# Reading an antibody interface on a CATRA-associated protein

A phenylalanine sits among aspartates on a helix near the start of the CATRA-Associated Small Protein domain-containing protein from Pseudonocardiaceae. It belongs to a mostly helical, acid-rich site, approached here by an antibody Fv.

Target sequence, possibly a single domain: MWLDDVFRQDAHQVLAALLGARRSAVEWSTVADAVGDLESALRAGDAARFDSMVARLERMTEPRVDDIDPKEDAPPPPPLRDRMVHLQRQMDVDNLDDRKDLQGKEK

Starting antibody: VH: EVQLVQSGAEVKKPGESLKISCKGSGYTFTNSWIGWVRQMPGKGLEWMGVIYPGNGNTRYSPSFQGQVTISADKSISTAYLQWSSLKASDTAMYYCARIPSSLELRLSGKKAAVWGKGTTVTVSS VL: QSVLTQPPSASGTPGQRVTISCSGSSSISLTVRLYWYQQLPGTAPKLFIYRAEYRPSGVPDRFSGSKSGTSASLAISGLRSEDEADYYCAARDISLSGLVFGTGTKVTVL

Predicted starting complex, target first:
Amino acid sequence: MWLDDVFRQDAHQVLAALLGARRSAVEWSTVADAVGDLESALRAGDAARFDSMVARLERMTEPRVDDIDPKEDAPPPPPLRDRMVHLQRQMDVDNLDDRKDLQGKEK
Amino acid sequence: EVQLVQSGAEVKKPGESLKISCKGSGYTFTNSWIGWVRQMPGKGLEWMGVIYPGNGNTRYSPSFQGQVTISADKSISTAYLQWSSLKASDTAMYYCARIPSSLELRLSGKKAAVWGKGTTVTVSS
Amino acid sequence: QSVLTQPPSASGTPGQRVTISCSGSSSISLTVRLYWYQQLPGTAPKLFIYRAEYRPSGVPDRFSGSKSGTSASLAISGLRSEDEADYYCAARDISLSGLVFGTGTKVTVL
């Protein structure tokens, strides 16, 4: 209940960080897989799996201080970006009551 | 520096009302959950509830639903815990805590997870 | 009501390793988050471990956490007198639809 609402803020912040990040195509493919698992967990109402996927995405926000070729890095590919934006809106804590109604059932 | 400053100790009688405060500084108050925690004398910690000051969304632990009111005034960066009618069993230490995201903990470390120093509430005849 | 059970006390001599368990009912085995807090006498709790095993910067690396199923452990290696405190785990309790703190463990340095 309220703990799940707090966890949505975590997801919102992680998605915001990824939306502003530059990564390689291989890294974006890994991000896309984790985003897909997050979407699946959200649809299933699987809170433990949802939180595990948020943790996975958090690790993908780590700065790549050892990457010496940042010129090959790019913003998220548009299909992935659009999915992350959609998810981020669902996690928006400023509209948590509205988001809860959309996720569960109509009030 | 992130800080939470709590109001001073309270000595009350059963049946009286009370509102204690928790003022946040050093961060964007409206963008973080604030939680309240009770610690009865000689006992452990108990989560009471949380508020998101940006929109006023408030959630209570089942044990505290209907027993207290959690609120915030974002214009002065302050969260509140309130009783309409105190009981002797409300005698405890009450902490407020900023609830950081896991990303904030990874990037900023333990400095993101700040608690107030607590407010002692004593309710006795 | 579900509880997170911890041993009431644990002790060791300086330099030893002390392990504190945190175990719960089957409803807690589905926890999404597990935290460990240190509470020094007369002070507010401080977060030492989040997500069961991650240590935020500023926490000594002699503190470590682990989780397996419905149980978790906090380990303190190289025990020091300053580690004498109460330690609490905290996790999501699905049956209560909220967060719960463990019963607490007083660590004594002999």

All binding outcomes here are predictions, and the structures too are computed rather than measured. Numbering runs sequentially along each chain. Each mutant is compared with the baseline, the best design up to that point.

## 1. Heavy-chain position 33

What happens with phenylalanine in place of heavy-chain Trp33, in CDR-H1?

The mutant ranks higher and becomes the baseline. Tryptophan lies against the target's Asp5, Val6, Gln9 and Leu96, and hydrogen-bonds to Gln9. Phenylalanine gives up that bond and Leu96 but keeps the rest, while heavy-chain Arg106 gains a salt bridge to the target's Glu58. The smaller ring may fit more easily, though the contacts alone do not explain the gain.

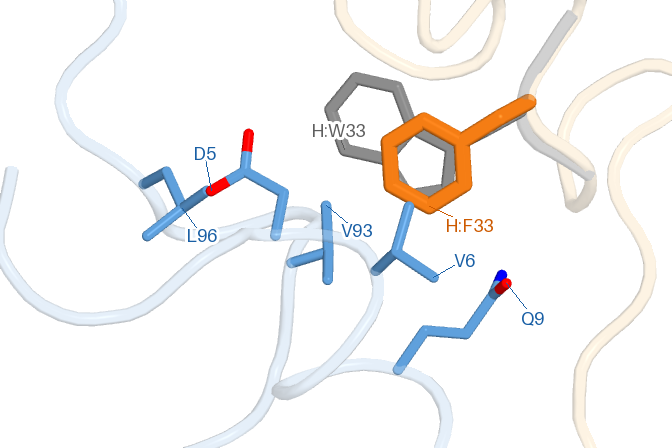
Phenylalanine (new, orange) in place of heavy-chain Trp33 (old, gray), with the target's Asp5, Val6, Gln9, Val93 and Leu96 in blue. Each close-up shows one of several predicted models, with close polar atoms joined by dashes; the description keeps to bonds found in a majority of the models.

## 2. Heavy-chain position 107

How does arginine in place of heavy-chain Leu107, in CDR-H3, fare?

It ranks higher and is carried forward. Leucine has no stable contact, and arginine only grazes the target's Ala17. Neighboring heavy-chain Arg106 now rests against the target's Arg59 but loses its links to Glu58 and Thr61. Extra positive charge may suit this acidic site, but no new salt bridge supports that idea.

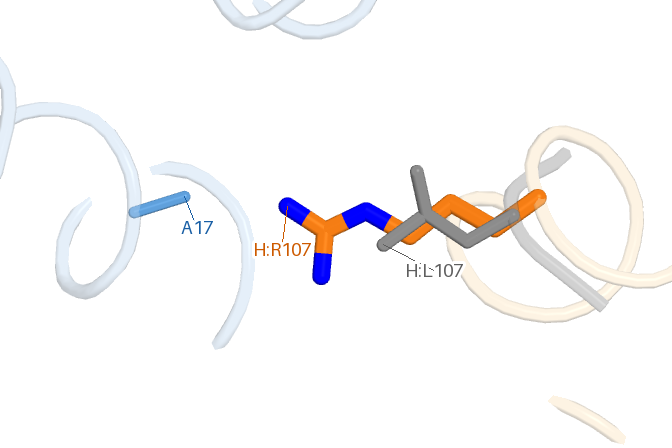
Arginine in place of heavy-chain Leu107, with the target's Ala17.

## 3. Light-chain position 31

What follows from serine in place of light-chain Thr31, in CDR-L1?

The ranking is about the same, so the baseline stays. Threonine brushes the target's Ala48, and serine brushes Ala47 and Ala48. Heavy-chain Asn57 loses a hydrogen bond to the target's Asp5. Threonine's methyl group appears to add little at this fringe.

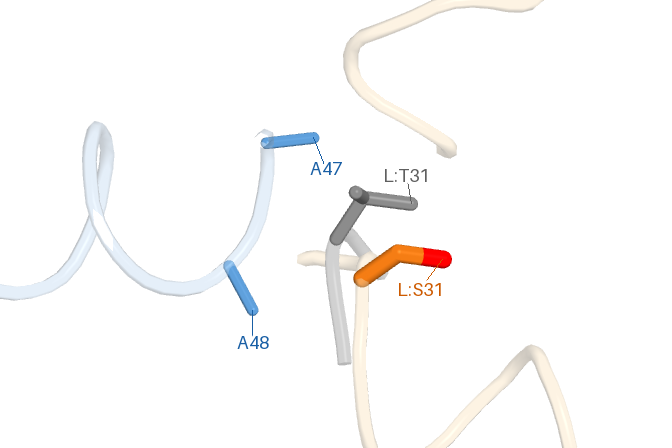
Serine in place of light-chain Thr31, with the target's Ala47 and Ala48.

## 4. CDR-H2, CDR-H3 and CDR-L2

What if the heavy chain takes aspartate in place of Asn55, leucine in place of Asn57 and tyrosine in place of Arg106, with methionine in place of light-chain Tyr54?

This mutant ranks far lower and is dropped. Hydrogen bonds vanish from heavy-chain position 55 to the target's Val93 backbone, from heavy-chain 57 to Asp5, and from light-chain 54 to Arg59. The new tyrosine reduces a salt bridge with the target's Glu62 to a hydrogen bond, and the pose moves. Placing aspartate near the target's Asp94 may add repulsion, but no mutation can be blamed alone.

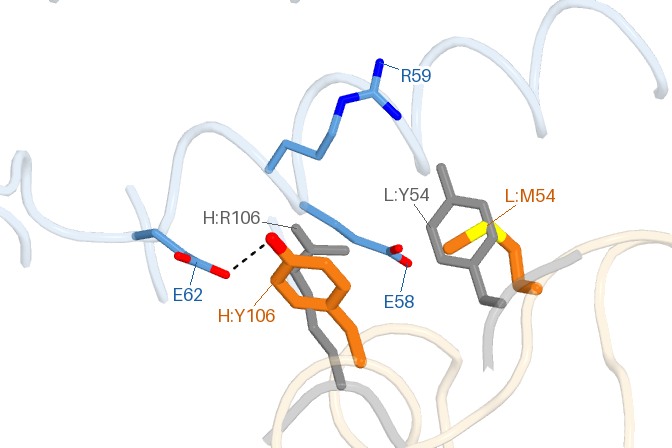
Tyrosine in place of heavy-chain Arg106 and methionine in place of light-chain Tyr54, with the target's Glu58, Arg59 and Glu62.

## 5. CDR-H1, CDR-H3 and CDR-L2

Suppose the heavy chain has glycine in place of Asn31, tyrosine in place of Phe33 and isoleucine in place of Arg106, with serine in place of light-chain Arg51. Where does it rank?

It ranks far lower, leaving the baseline intact. Replacing the two arginines removes their salt bridges to the target's Glu62, Asp51 and Glu58. In a shifted pose, glycine lacks the backbone hydrogen bond to the target's Gln9, and tyrosine holds only Val6. Lost charge pairing is a plausible cause, though the mutations' effects are entangled.

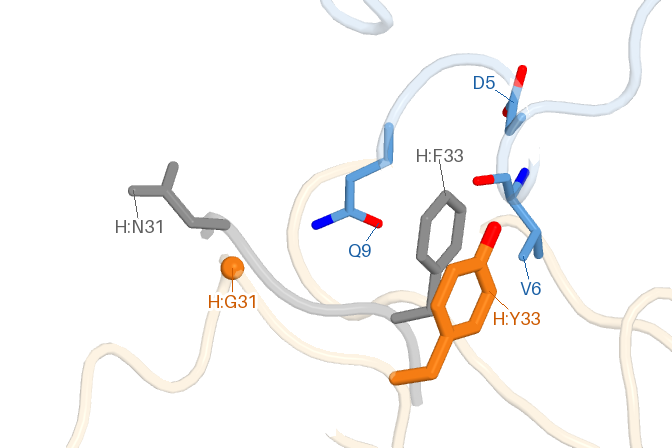
Tyrosine in place of heavy-chain Phe33 and glycine in place of heavy-chain Asn31, with the target's Asp5, Val6 and Gln9.

## 6. Light-chain position 94

What comes of histidine in place of light-chain Ile94, in CDR-L3?

The mutant ranks about level and is not adopted. Both side chains lie against the target's Trp2 and Ala47, suggesting that a polar ring can cover this spot as well as a branched hydrocarbon.

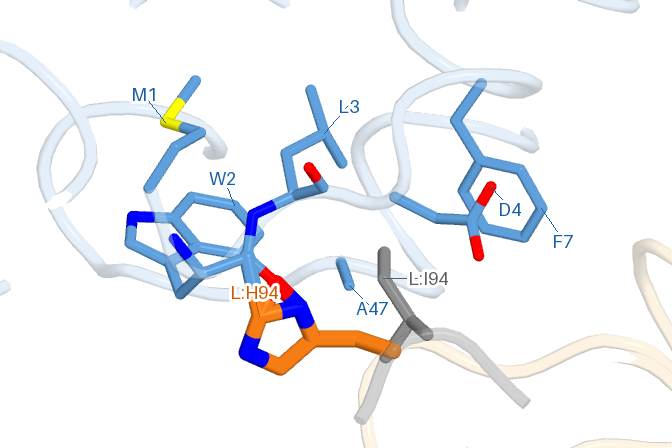
Histidine in place of light-chain Ile94, with target residues including Trp2, Phe7 and Ala47.

## 7. Light-chain position 51

How does the design respond to asparagine in place of light-chain Arg51, in CDR-L2?

It ranks lower, and arginine stays. Arginine forms salt bridges with the target's Asp51 and Glu58, hydrogen-bonds to the Asp51 backbone and rests on Ala55. Short, neutral asparagine only skims Glu58. Light-chain Arg33 picks up a bridge to that glutamate, apparently too little to compensate. Both reach and charge probably matter here.

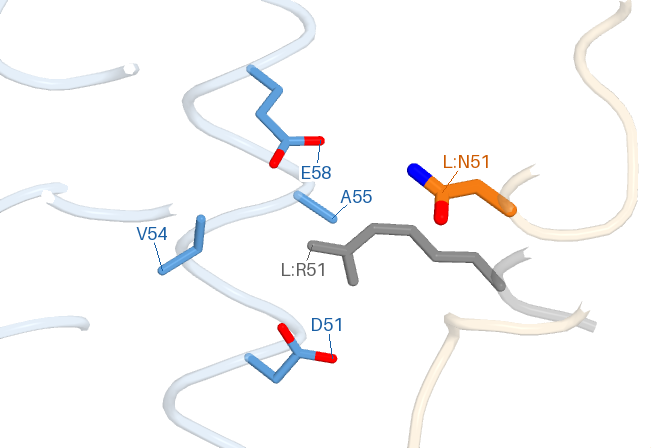
Asparagine in place of light-chain Arg51, with the target's Asp51, Val54, Ala55 and Glu58.

## 8. Across the heavy-chain loops

What happens when the heavy chain has tryptophan in place of Phe33, serine in place of Asn57, phenylalanine in place of Ser102 and lysine in place of Leu103?

The mutant ranks far lower and is set aside. No reliable pose emerges, so its contacts are unknown. In the baseline, heavy-chain Ser102 hydrogen-bonds to the target's Asp10 and Glu58, and heavy-chain Leu103 leans on Gln13. A bulky ring might crowd that polar spot, but this mutant cannot isolate the cause.

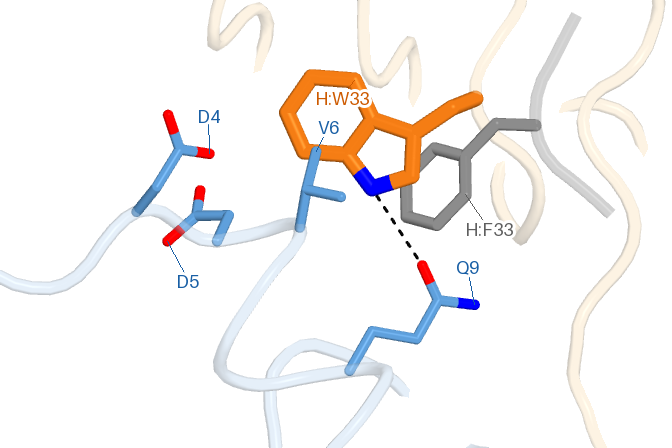
Tryptophan in place of heavy-chain Phe33, with the target's Asp4, Asp5, Val6 and Gln9.

## 9. CDR-H3 and CDR-L3

What about asparagine in place of Ser102, valine in place of Leu103 and tyrosine in place of Arg106 in the heavy chain, plus arginine in place of light-chain Asp93?

The combination ranks far lower, yields no dependable pose and is discarded. The old heavy-chain residues engage the target's Asp10, Gln13, Glu58, Arg59 and Glu62, whereas light-chain Asp93 has no regular partner. Disrupting CDR-H3 is a likely, though unproven, explanation.

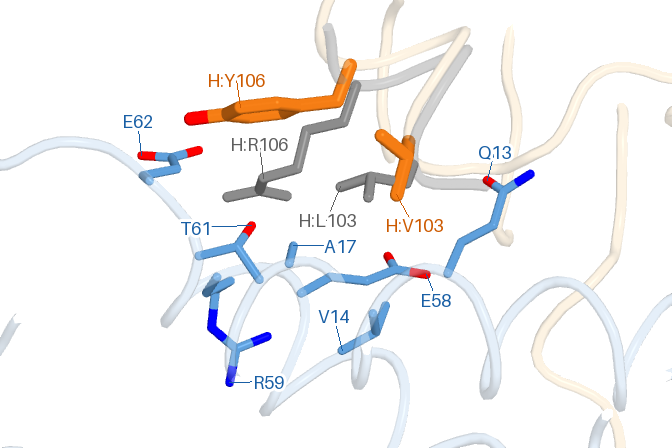
Valine in place of heavy-chain Leu103 and tyrosine in place of heavy-chain Arg106, laid onto the baseline's pose, with target residues including Gln13, Arg59 and Glu62.

## 10. CDR-H1, CDR-H3 and CDR-L1

Where does a mutant land with lysine in place of Asn31 and threonine in place of Ser102 in the heavy chain, and isoleucine in place of Ser29 and serine in place of Val32 in the light chain?

It ranks higher, and all four mutations enter the baseline. Lysine keeps the backbone hydrogen bond to the target's Gln9 and adds a salt bridge to Asp94. Threonine keeps the backbone bond to the target's Asp10 and bonds to it through its side chain too, now simply resting against Glu58. The new serine hydrogen-bonds to the target's Asp51, which valine was not contacting, while isoleucine makes no lasting contact.

Some bonds elsewhere lapse, including that from heavy-chain Asn57 to the target's Asp5. Better pairing with the acids may explain the gain, but the credit belongs to the set.

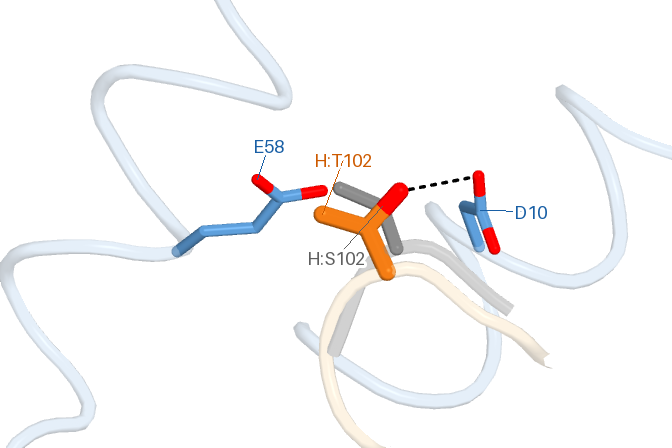
Threonine in place of heavy-chain Ser102, with the target's Asp10 and Glu58.

## 11. Light-chain position 34

What is the effect of proline in place of light-chain Leu34, in CDR-L1?

The mutant ranks lower, so leucine remains. Neither residue holds the target directly. However, light-chain Leu30 leaves the target's Phe7 and Ala48, and light-chain Ser32 loses its bond to Asp51. Proline restricts the backbone and lacks an amide hydrogen, so it may distort the loop.

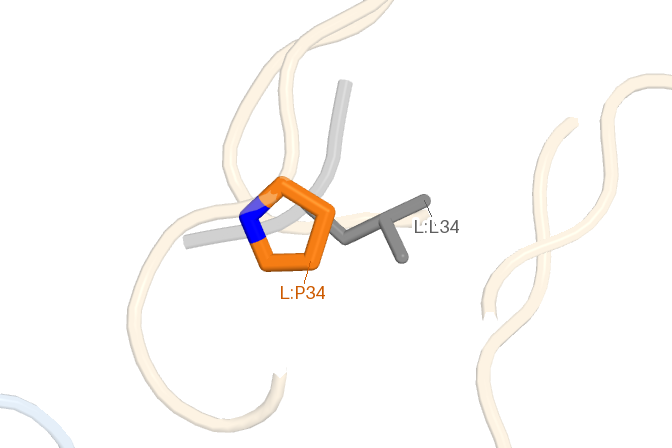
Proline in place of light-chain Leu34, with no target residue close enough to draw.

## 12. CDR-H2, CDR-H3 and CDR-L1

What if the heavy chain carries glutamate in place of Tyr52, lysine in place of Ser101 and tyrosine in place of Arg106, with valine in place of light-chain Arg33?

This design ranks far lower and is not kept. Its pose is too uncertain to read. The two old arginines supply salt bridges to the target's Glu62, Asp10 and Asp51. Heavy-chain Ser101 bonds to the target's Gln13, and heavy-chain Tyr52 covers Val93 and Asp94. Removing those arginines and bringing an acid toward Asp94 could both hurt.

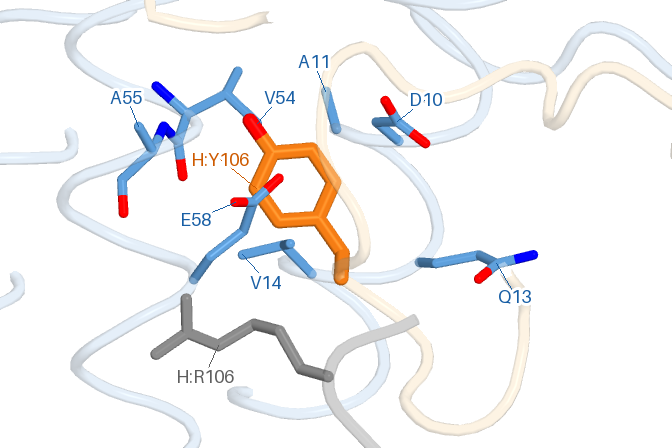
Tyrosine in place of heavy-chain Arg106, laid onto the baseline's pose, with target residues including Gln13, Val14 and Glu58.

## 13. Across the light-chain loops

How does the light chain fare with serine in place of Leu30, lysine in place of Arg33, leucine in place of Pro56 and tyrosine in place of Arg92?

It ranks about the same, and the baseline holds. Lysine preserves the salt bridges to the target's Asp10 and Asp51. Tyrosine exchanges a salt bridge with the target's Asp4 for a hydrogen bond and still covers Val6 and Phe7. Serine loses leucine's contact with the target's Phe7 and Ala48, and light-chain position 56 stays out of contact. Light-chain Arg51 gains a bridge to the target's Asp10, so gains may be masking losses.

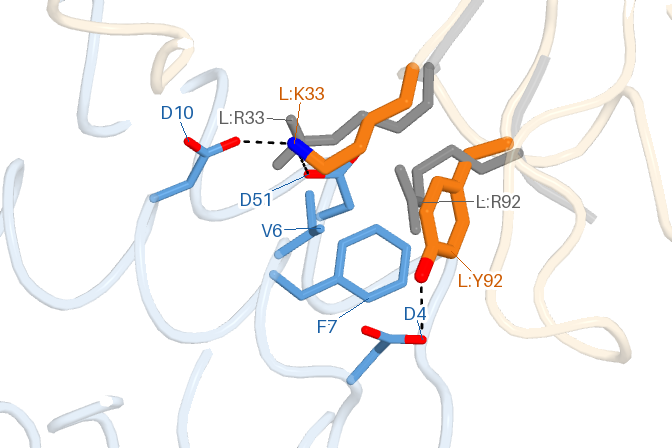
Lysine in place of light-chain Arg33 and tyrosine in place of light-chain Arg92, with the target's Asp4, Val6, Phe7, Asp10 and Asp51.

## 14. Heavy-chain position 108

What does lysine in place of heavy-chain Ser108, in CDR-H3, do?

The ranking is essentially unchanged, and serine is retained. Neither side chain has a consistent target contact. Added positive charge, it seems, does not help at every position.

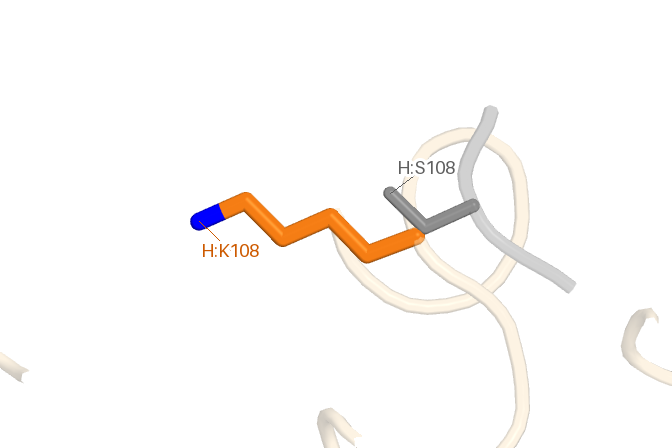
Lysine in place of heavy-chain Ser108, with no target residue close enough to draw.

## 15. Heavy-chain position 33

How does aspartate in place of heavy-chain Phe33 compare?

It ranks lower, so phenylalanine stays. The ring covers the target's Asp5, Val6 and Gln9, whereas aspartate only brushes the last two and the pose changes. Heavy-chain Asn57 regains its bond to the target's Asp5, but the lost nonpolar surface and a negative charge near that acid probably outweigh it.

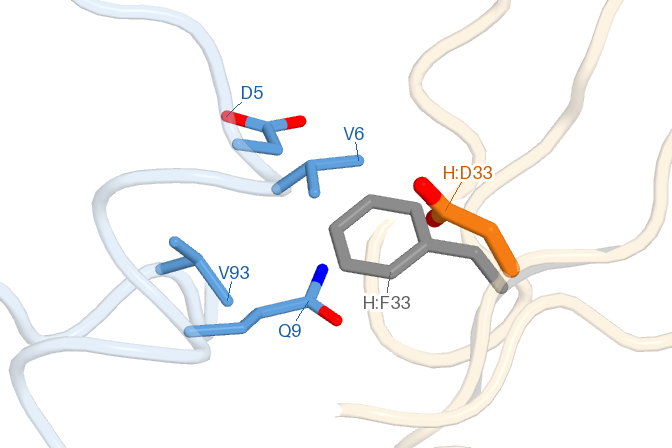
Aspartate in place of heavy-chain Phe33, with the target's Asp5, Val6, Gln9 and Val93.

## 16. Light-chain position 33

What results from leucine in place of light-chain Arg33, in CDR-L1?

The mutant ranks lower and is passed over. Leucine still lies against the target's Phe7 and Asp51 but cannot form arginine's salt bridges to Asp10 and Asp51. Since the lysine mutant keeps those bridges and holds its rank, positive charge appears to be what this position needs.

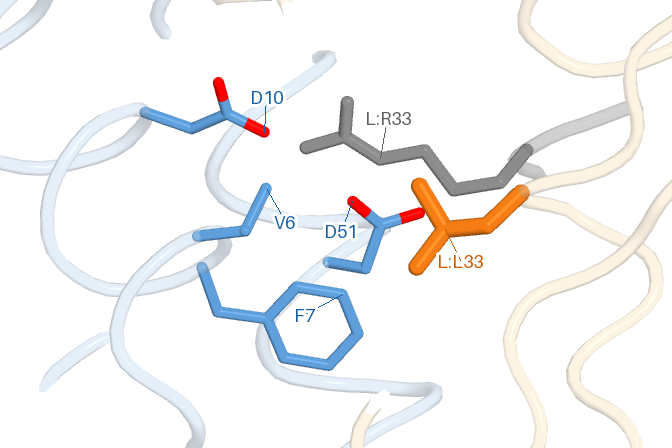
Leucine in place of light-chain Arg33, with the target's Val6, Phe7, Asp10 and Asp51.

## What this target wants

The best design overall is mutant 10, which also carries the mutations from mutants 1 and 2. It ranks far higher than the start, with a confidently predicted interface.

Its sequence: VH: EVQLVQSGAEVKKPGESLKISCKGSGYTFTKSFIGWVRQMPGKGLEWMGVIYPGNGNTRYSPSFQGQVTISADKSISTAYLQWSSLKASDTAMYYCARIPSTLELRRSGKKAAVWGKGTTVTVSS VL: QSVLTQPPSASGTPGQRVTISCSGSSSIILTSRLYWYQQLPGTAPKLFIYRAEYRPSGVPDRFSGSKSGTSASLAISGLRSEDEADYYCAARDISLSGLVFGTGTKVTVL

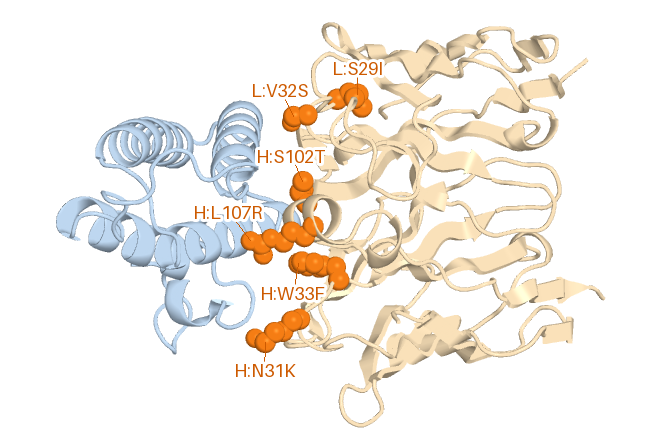
The whole final complex, with the target pale blue, the antibody pale orange and side chains that differ from the start as orange spheres.

The predictions favor long, positive side chains facing the target's acids. The clearest cases are light-chain Arg33, pairing with Asp10 and Asp51, and light-chain Arg51, pairing with Asp51 and Glu58. Heavy-chain Arg106 pairs with the target's Glu62, and every mutant replacing it ranks far lower, though always alongside other mutations.

At heavy-chain position 33, phenylalanine is preferred over tryptophan or aspartate for covering the target's Val6 and Gln9. Heavy-chain Tyr52 and Asn55 hold the target's loop at Val93 and Asp94. Heavy-chain Lys31 and the small hydroxyl side chains of heavy-chain Thr102 and light-chain Ser32 pair with the target's Asp94, Asp10 and Asp51, respectively, and are favored as part of a group. Light-chain positions 31 and 94 and heavy-chain position 108 look more forgiving.

The predictions argue against neutral residues at light-chain positions 33 and 51, an acid at heavy-chain position 33, proline at light-chain position 34, and replacing several CDR-H3 contact residues at once.